The part of the DUF3221 domain-containing protein from *Longimicrobium* sp. that this nanobody covered was a patch of β-strands, mixed in charge and greasiness, bordered by two proline-containing loops. Every pose and ranking described here was calculated by a model, and no experiment has yet checked any of them.

Target sequence: MNRMWILLAAALAAGCGMPSAATLPDEAPSIEGTIQQSSAILAGRRILVEATTPVAGREPAAYITVLPGADVLAGSGETVVRASADELVAGARVRVWFTGPVAESLPVQATAGPVLILR
Starting nanobody sequence: EVQLLESGGGLVQAGDSLRLSCAASGRTSSLKIMGWFRQAPGKEREFVAAIYLSVGRAYYADSVKGRFTISRDNAKNTVYLQMNSLKPEDTAIYYCAAIPNLTPGSRSDPEGWNYWGQGTQVTVSS

Predicted complex (target, then binder):
Amino acid sequence: MNRMWILLAAALAAGCGMPSAATLPDEAPSIEGTIQQSSAILAGRRILVEATTPVAGREPAAYITVLPGADVLAGSGETVVRASADELVAGARVRVWFTGPVAESLPVQATAGPVLILR
Amino acid sequence: EVQLLESGGGLVQAGDSLRLSCAASGRTSSLKIMGWFRQAPGKEREFVAAIYLSVGRAYYADSVKGRFTISRDNAKNTVYLQMNSLKPEDTAIYYCAAIPNLTPGSRSDPEGWNYWGQGTQVTVSS
């Protein structure tokens, strides 16, 4: 009878379940502005963000899909905590980093990577 | 409501330059995007250029990129289309158009644009 089964059980217990720290990308956000519209959709939430301070070379507005698994964070940019996508409401100030392709429309349509709610 | 009035059209020779203006009046503070379409005889209205009024980011049809420049003067509620190196195929009625709300749609679809001017004729002779 082989005793190696006991060691397997101990090894599995060591690596499980540590939550990752909330972090933001190092690069500049794809858009920073105010949520003008927010609605729940079947695949998460859709927000219209309009840039509040003009930045040359950046999109001034975007329709953004926030998938259920997206990292929604809140804070001042130095210290951030996890937040709920339910806080993505009209009037909220946000920074959004896009992920994947951006559709050519007016405004552009994109999918959110991280979202930072500015408090 | 918003009214749009184009000016600056005319007859020019190939290789010439022309500058169109579009003055907006009425409830102009609601406008987000202004732009230009054109319609040649026997053709559908086609997208030329658009600009966000807030930040001046501009978009162009491939056929005019590098030759045409859209710009805005928010103090005058006016946008301009500077047309350089004009070709006979640029001959068309040029229409100013505007969007007050940011709803996603193809920039090339005229039905996504809410306000329209009456048009100004541009004719480019060889």

Numbering ran sequentially along each chain, not by an antibody scheme. In the starting pose, the binder's CDR3 lay over the target's strands, where Leu102 packed on Leu48, Glu50 and Pro107, and Pro104 sat on Tyr63 and Gln109. CDR2 faced the loop from Pro54 to Pro60, with binder Arg57 forming a salt bridge to target Glu59. In CDR1, Lys32 paired with Glu50 and Ile33 packed on Leu106, a target residue that several binder side chains shared.

The first variant carried Leu102→Phe/Pro104→Tyr, two CDR3 replacements at the contacts just described. When the pair was introduced into the starting design, binding to the target was predicted to improve, and both were carried forward. Phe102 kept its predecessor's contacts, added packing on Ala61 and gained a backbone hydrogen bond to Gln37. Tyr104 reached Arg46 as well as Tyr63 and Gln109, and hydrogen-bonded to Gln109. The larger aromatic rings probably covered more of the strand surface, though the two effects were not separated.

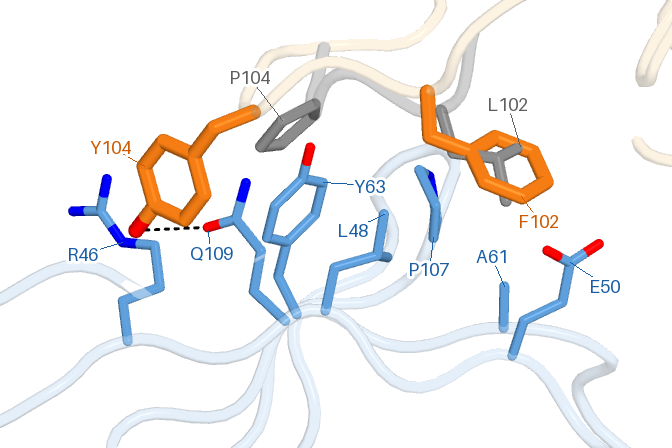
Leu102→Phe/Pro104→Tyr near target residues Arg46, Leu48, Glu50, Ala61, Tyr63, Pro107 and Gln109, with the old side chains gray, the new ones orange and the target blue. These views use one predicted model apiece and draw its polar contacts as dashes; the description keeps to bonds found in a majority of the models.

The second variant was Ile33→Val/Tyr104→Pro. Ile33 packed on the target's Leu106, while Tyr104 held Arg46, Tyr63 and Gln109. Benchmarked against the best design so far, it was predicted to rank far lower for binding, and it was dropped. Val33 made only slight contact with Leu106, and Pro104 kept Tyr63 alone. Both new side chains were smaller, which may explain the lost contact.

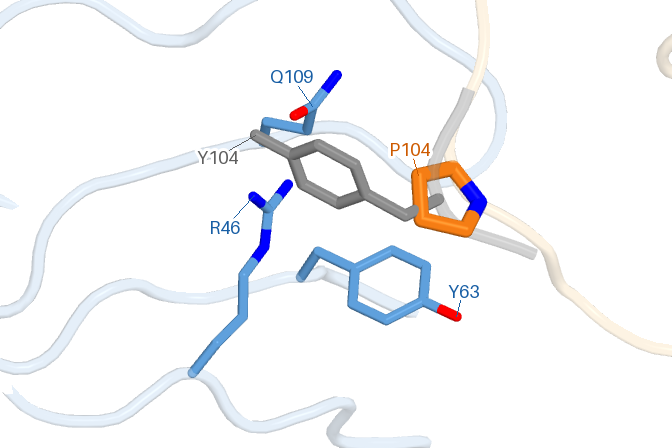
Tyr104→Pro near target residues Arg46, Tyr63 and Gln109.

Next came Phe102→Leu/Tyr104→Ile, again in CDR3. Phe102 packed on Leu48, Glu50, Ala61 and Pro107, and Tyr104 spanned Arg46, Tyr63 and Gln109. Introduced into this binder, the pair was a large setback for predicted binding, so the best design stayed as it was. Leu102 packed only on Glu50 and Ile104 only on Tyr63. Ile also cannot form the side-chain hydrogen bond that Tyr offered to Gln109, a likely part of the loss.

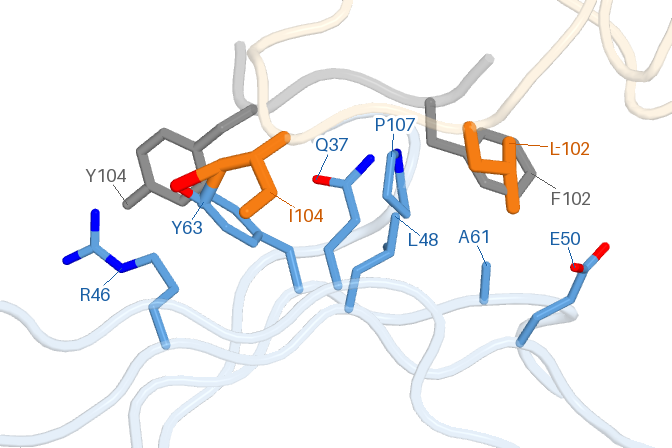
Phe102→Leu/Tyr104→Ile near target residues Gln37, Arg46, Leu48, Glu50, Ala61, Tyr63 and Pro107.

The fourth variant, Tyr52→Arg/Tyr104→Arg, placed positive charge in CDR2 and CDR3. Tyr52 had packed on the target's Pro60 and Leu106, and Tyr104 on Arg46, Tyr63 and Gln109. When these replacements were introduced into the best design so far, predicted binding declined sharply, and neither was kept. The model could not place the variant reliably, so no new contacts could be read. Arg104 would bring like charge towards the target's Arg46, a possible reason.

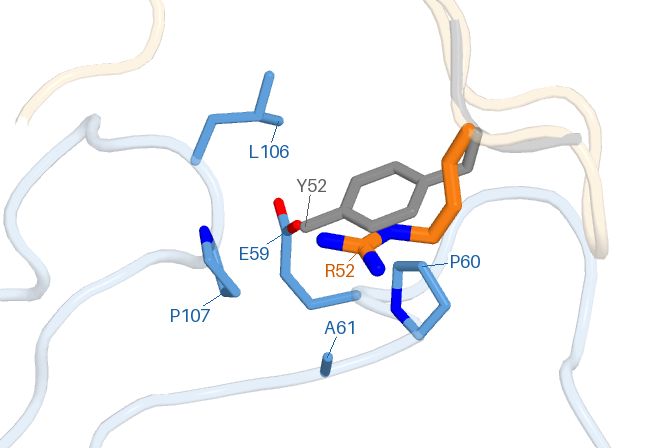
Tyr52→Arg, laid onto the earlier design's pose, near target residues Glu59, Pro60, Ala61, Leu106 and Pro107.

The fifth was Ile33→Tyr/Phe102→Leu. Ile33 touched Leu106, and Phe102 packed across Leu48, Glu50, Ala61 and Pro107. Benchmarked against the best design so far, this variant was predicted to rank far lower, and it was set aside. Again there was no dependable pose, so the contacts could not say whether the larger residue at 33, the smaller one at 102 or both were at fault.

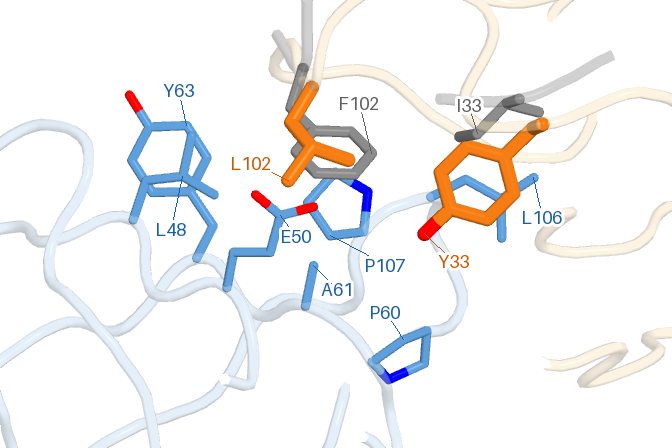
Ile33→Tyr/Phe102→Leu near target residues Leu48, Glu50, Pro60, Ala61, Tyr63, Leu106 and Pro107.

Ile33→Met/Phe102→Tyr followed, altering the same two positions, whose contacts were unchanged in the best design. Introduced into this binder, the pair was a large setback for predicted binding and was not retained. Met33 still packed on Leu106. Tyr102 kept Phe102's packing and added a hydrogen bond to Glu50, but the backbone hydrogen bonds to Gln37 and Tyr63 disappeared. Their loss may have mattered more than the new polar contact.

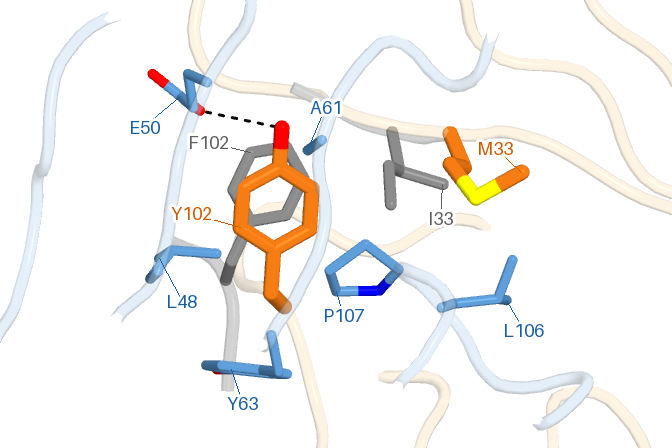
Ile33→Met/Phe102→Tyr near target residues Leu48, Glu50, Ala61, Tyr63, Leu106 and Pro107.

The seventh variant, Val55→Ser/Arg57→Asn, moved to CDR2. The binder's Val55 packed on the target's Pro54 and Pro60, and Arg57 packed on Glu59 and formed a salt bridge with it. When the pair was introduced into the best design so far, predicted binding improved, and both were carried forward. Ser55 held the same two prolines. Asn57 gave up the salt bridge but packed on Pro60, and its side chain hydrogen-bonded to the backbone of the target's Arg58. The contacts did not show which replacement helped.

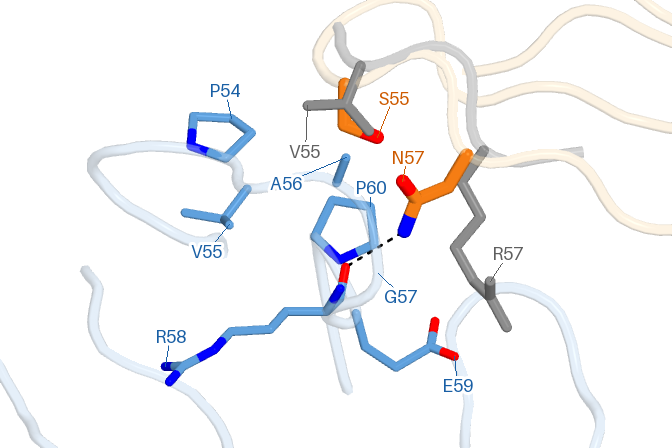
Val55→Ser/Arg57→Asn near target residues Pro54, Val55, Ala56, Gly57, Arg58, Glu59 and Pro60.

Ile33→Thr/Ser55→Met was tried next. Ile33 packed on Leu106, and Ser55 on the target's Pro54 and Pro60. Benchmarked against the best design so far, the variant was predicted to rank far lower, and the design was left unchanged. No reliable pose emerged. Thr33 is more polar than Ile, a poorer match for Leu106, while Met55 is much bulkier than Ser; either could have contributed.

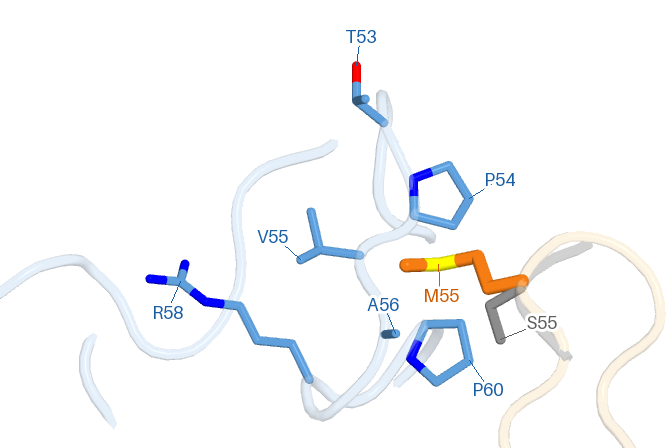
Ser55→Met, laid onto the earlier design's pose, near target residues Thr53, Pro54, Val55, Ala56, Arg58 and Pro60.

The ninth variant joined Ser55→Ala in CDR2 to Gly105→Ile in CDR3. Ser55 packed on the two prolines, and Gly105 lightly met Ser105, Leu106 and Gln109 of the target. Introduced into this binder, the pair was a large setback for predicted binding and was discarded. Ala55 kept both prolines, and Ile105 gained no firm contact of its own. Phe102 and Arg107 even picked up contacts, so the listed interactions did not account for the size of the drop.

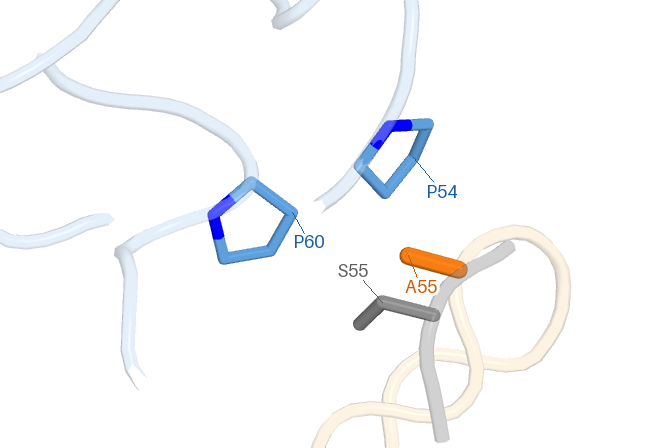
Ser55→Ala near target residues Pro54 and Pro60.

Tyr52→Gln/Phe102→Leu then replaced two aromatic residues. Tyr52 packed on Pro60 and Leu106, and Phe102 on Leu48, Glu50, Ala61 and Pro107. When these were introduced into the best design so far, predicted binding declined sharply, and both were rejected. The pose was again too uncertain to interpret. Losing two rings from a partly greasy surface is a plausible cause.

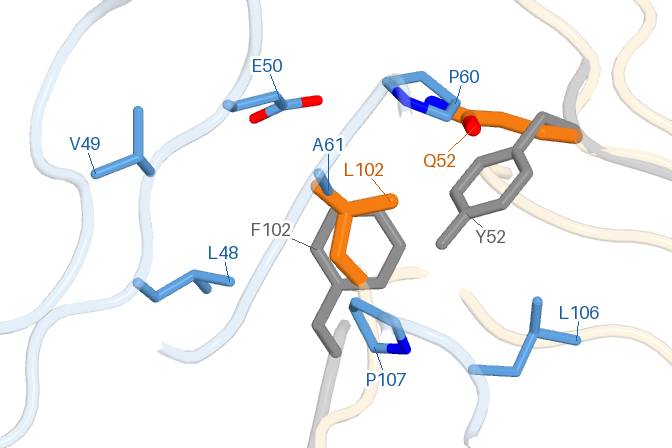
Tyr52→Gln/Phe102→Leu, laid onto the earlier design's pose, near target residues Leu48, Val49, Glu50, Pro60, Ala61, Leu106 and Pro107.

The eleventh variant was Ser54→Thr/Thr103→Val. The binder's Ser54 packed on the target's Pro54, and Thr103 made light contact with Tyr63, Leu106 and Pro107. Benchmarked against the best design so far, it was predicted to rank lower, a plain loss rather than a large one, and it was not adopted. Thr54 touched Pro54 less closely, while Val103 kept the same light contacts. That small change only partly explained the result.

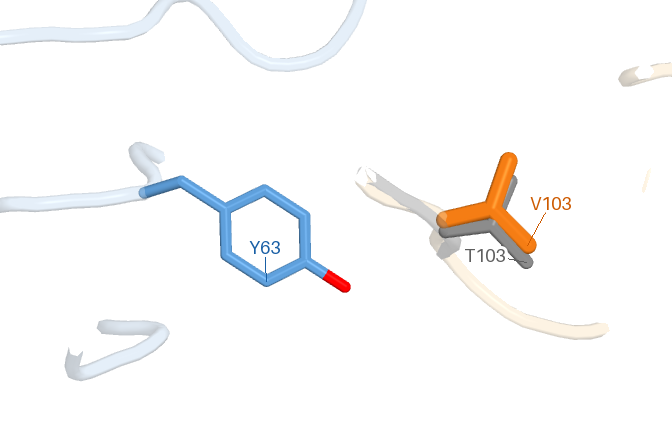
Thr103→Val near target residue Tyr63.

Asn57→Met/Gly105→Arg came next. Asn57 packed on Pro60 and hydrogen-bonded to the backbone of the target's Arg58, and Gly105 had only its light loop contacts. Introduced into this binder, the pair was a large setback for predicted binding, and the previous design was kept. Met57 packed on Gly57, Arg58 and Glu59 of the target but could not replace the side-chain hydrogen bond. Arg105 still made only faint contacts, with Ser105 and Leu106.

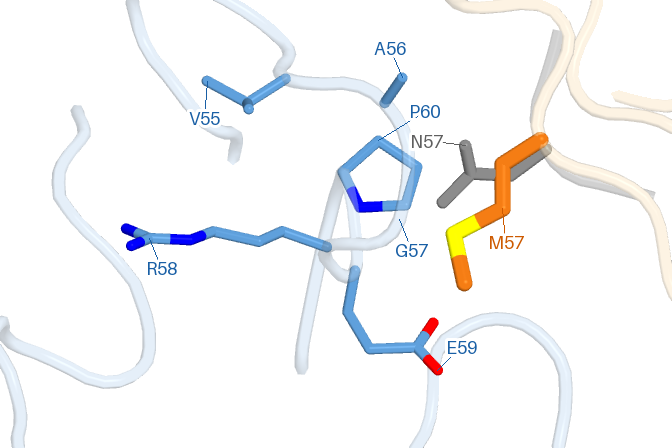
Asn57→Met near target residues Val55, Ala56, Gly57, Arg58, Glu59 and Pro60.

Thr103→Ser/Gly105→Arg tested the same Arg beside a different partner. Thr103 and Gly105 both made only light contacts. When the pair was introduced into the best design so far, predicted binding declined sharply, and neither replacement was retained. Ser103 touched the same residues as Thr103, and Arg105 again found no firm partner. A large side chain in place of Gly may have fitted poorly here, though the contacts did not show a clash.

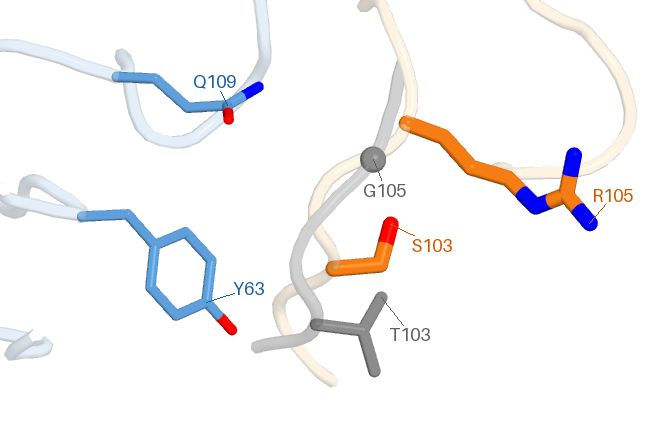
Thr103→Ser/Gly105→Arg near target residues Tyr63 and Gln109.

The fourteenth variant was Tyr52→Ile/Thr103→Leu. Tyr52 packed on Pro60 and Leu106, and Thr103 lay lightly against Tyr63, Leu106 and Pro107. Benchmarked against the best design so far, it was predicted to rank far lower, and it went no further. No trustworthy pose was available. Ile52 is greasy but lacks Tyr's ring, which may have been the feature that mattered.

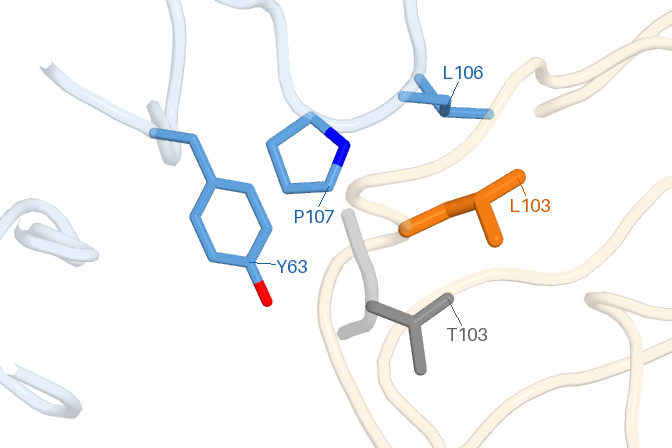
Thr103→Leu, laid onto the earlier design's pose, near target residues Tyr63, Leu106 and Pro107.

Asn57→Arg/Tyr59→Ser returned to CDR2. Asn57 had its Pro60 packing and its hydrogen bond to the backbone of Arg58; Tyr59 packed on Glu59 and Leu106 and hydrogen-bonded to Glu59. Introduced into this binder, the pair was an improvement for predicted binding, and both were carried forward. Arg57 restored the salt bridge with Glu59, packed on Ala56, Arg58, Glu59 and Pro60, and hydrogen-bonded to the backbone of Ala56 and Gly57. Ser59 kept only slight contact with Leu106. Arg57's charge suits Glu59, but the separate effect of Ser59 remained unknown.

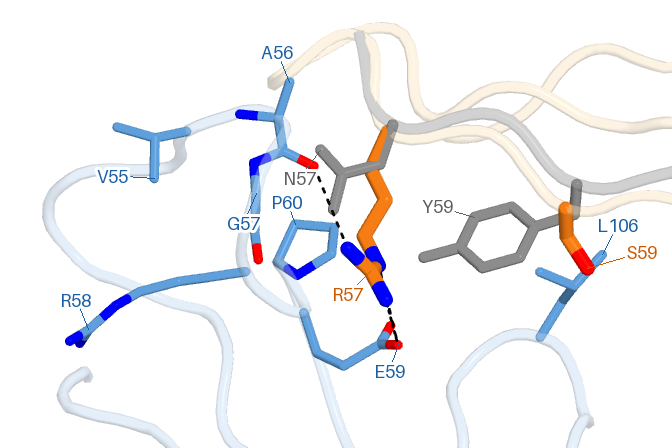
Asn57→Arg/Tyr59→Ser near target residues Val55, Ala56, Gly57, Arg58, Glu59, Pro60 and Leu106.

Tyr104→Glu/Arg107→Gln altered two CDR3 anchors. Tyr104 held Arg46, Tyr63 and Gln109, while Arg107 packed on Glu104, Ser105 and Leu106 of the target and formed a salt bridge with Glu104. When the pair was introduced into the best design so far, predicted binding declined sharply, and it was abandoned. Glu104 of the binder did gain a salt bridge with Arg46, but lost Gln109. Gln107, being uncharged, could not keep the salt bridge and packed only on Leu106.

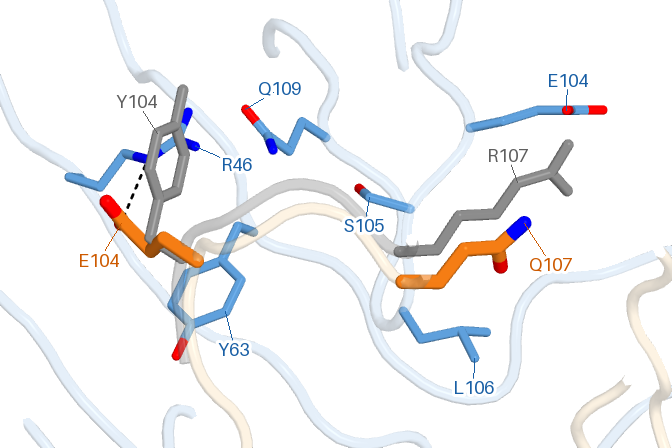
Tyr104→Glu/Arg107→Gln near target residues Arg46, Tyr63, Glu104, Ser105, Leu106 and Gln109.

The seventeenth variant was Ser55→Pro/Arg107→His. The binder's Ser55 now packed on Pro54 and Val55 of the target, and Arg107 kept its salt bridge with Glu104. Benchmarked against the best design so far, it was predicted to rank lower, by a plain margin, and it was not carried forward. Pro55 packed on Val55 and Pro60. His107 hydrogen-bonded to the backbone of Leu106 but lost the salt bridge, a likely part of the cost.

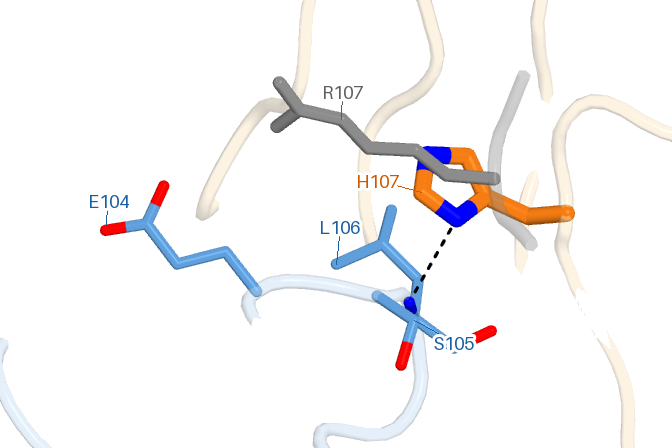
Arg107→His near target residues Glu104, Ser105 and Leu106.

The overall best was therefore the design that had taken up Asn57→Arg/Tyr59→Ser. It differed from the start by Val55→Ser, Tyr59→Ser, Leu102→Phe and Pro104→Tyr, with position 57 back to its original Arg, and was predicted to bind far better than the starting design.

Best design sequence: EVQLLESGGGLVQAGDSLRLSCAASGRTSSLKIMGWFRQAPGKEREFVAAIYLSSGRASYADSVKGRFTISRDNAKNTVYLQMNSLKPEDTAIYYCAAIPNFTYGSRSDPEGWNYWGQGTQVTVSS

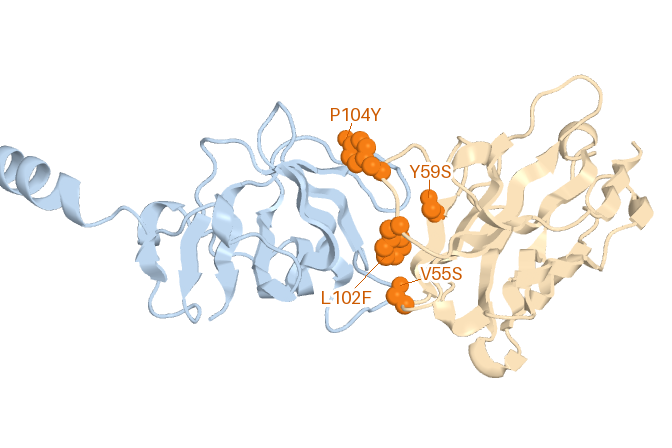
The whole complex, target pale blue and binder pale orange, with the side chains that differ from the start shown as orange spheres.

For this target, the predictions favored a CDR3 that laid aromatic residues over the strands. Phe at 102 suited Leu48, Glu50, Ala61 and Pro107, and Tyr at 104 suited Arg46, Tyr63 and Gln109; every departure from either ranked far lower, although always alongside a second replacement. Tyr52 likewise seemed worth keeping against Pro60 and Leu106, since Arg, Gln and Ile all came with large predicted losses, again in pairs.

Positive charge was favored opposite the target's acidic residues: Arg57 facing Glu59 and Arg107 facing Glu104, with Lys32, never varied, facing Glu50. The case for Arg57 was less firm, because Asn57 had also appeared in an improved pair. Ile33 appeared best left alone, as Val, Tyr, Met and Thr all featured in much weaker variants. Small Ser was favored at 55 over Met, Ala or Pro, though no variant tested it by itself.

The predictions advised against filling position 105, where Gly outperformed variants carrying Ile or Arg, and gave no support for changing Thr103. They also cautioned against trading a broad aromatic contact for a single new polar one, as the variants with Tyr102 and Glu104 did.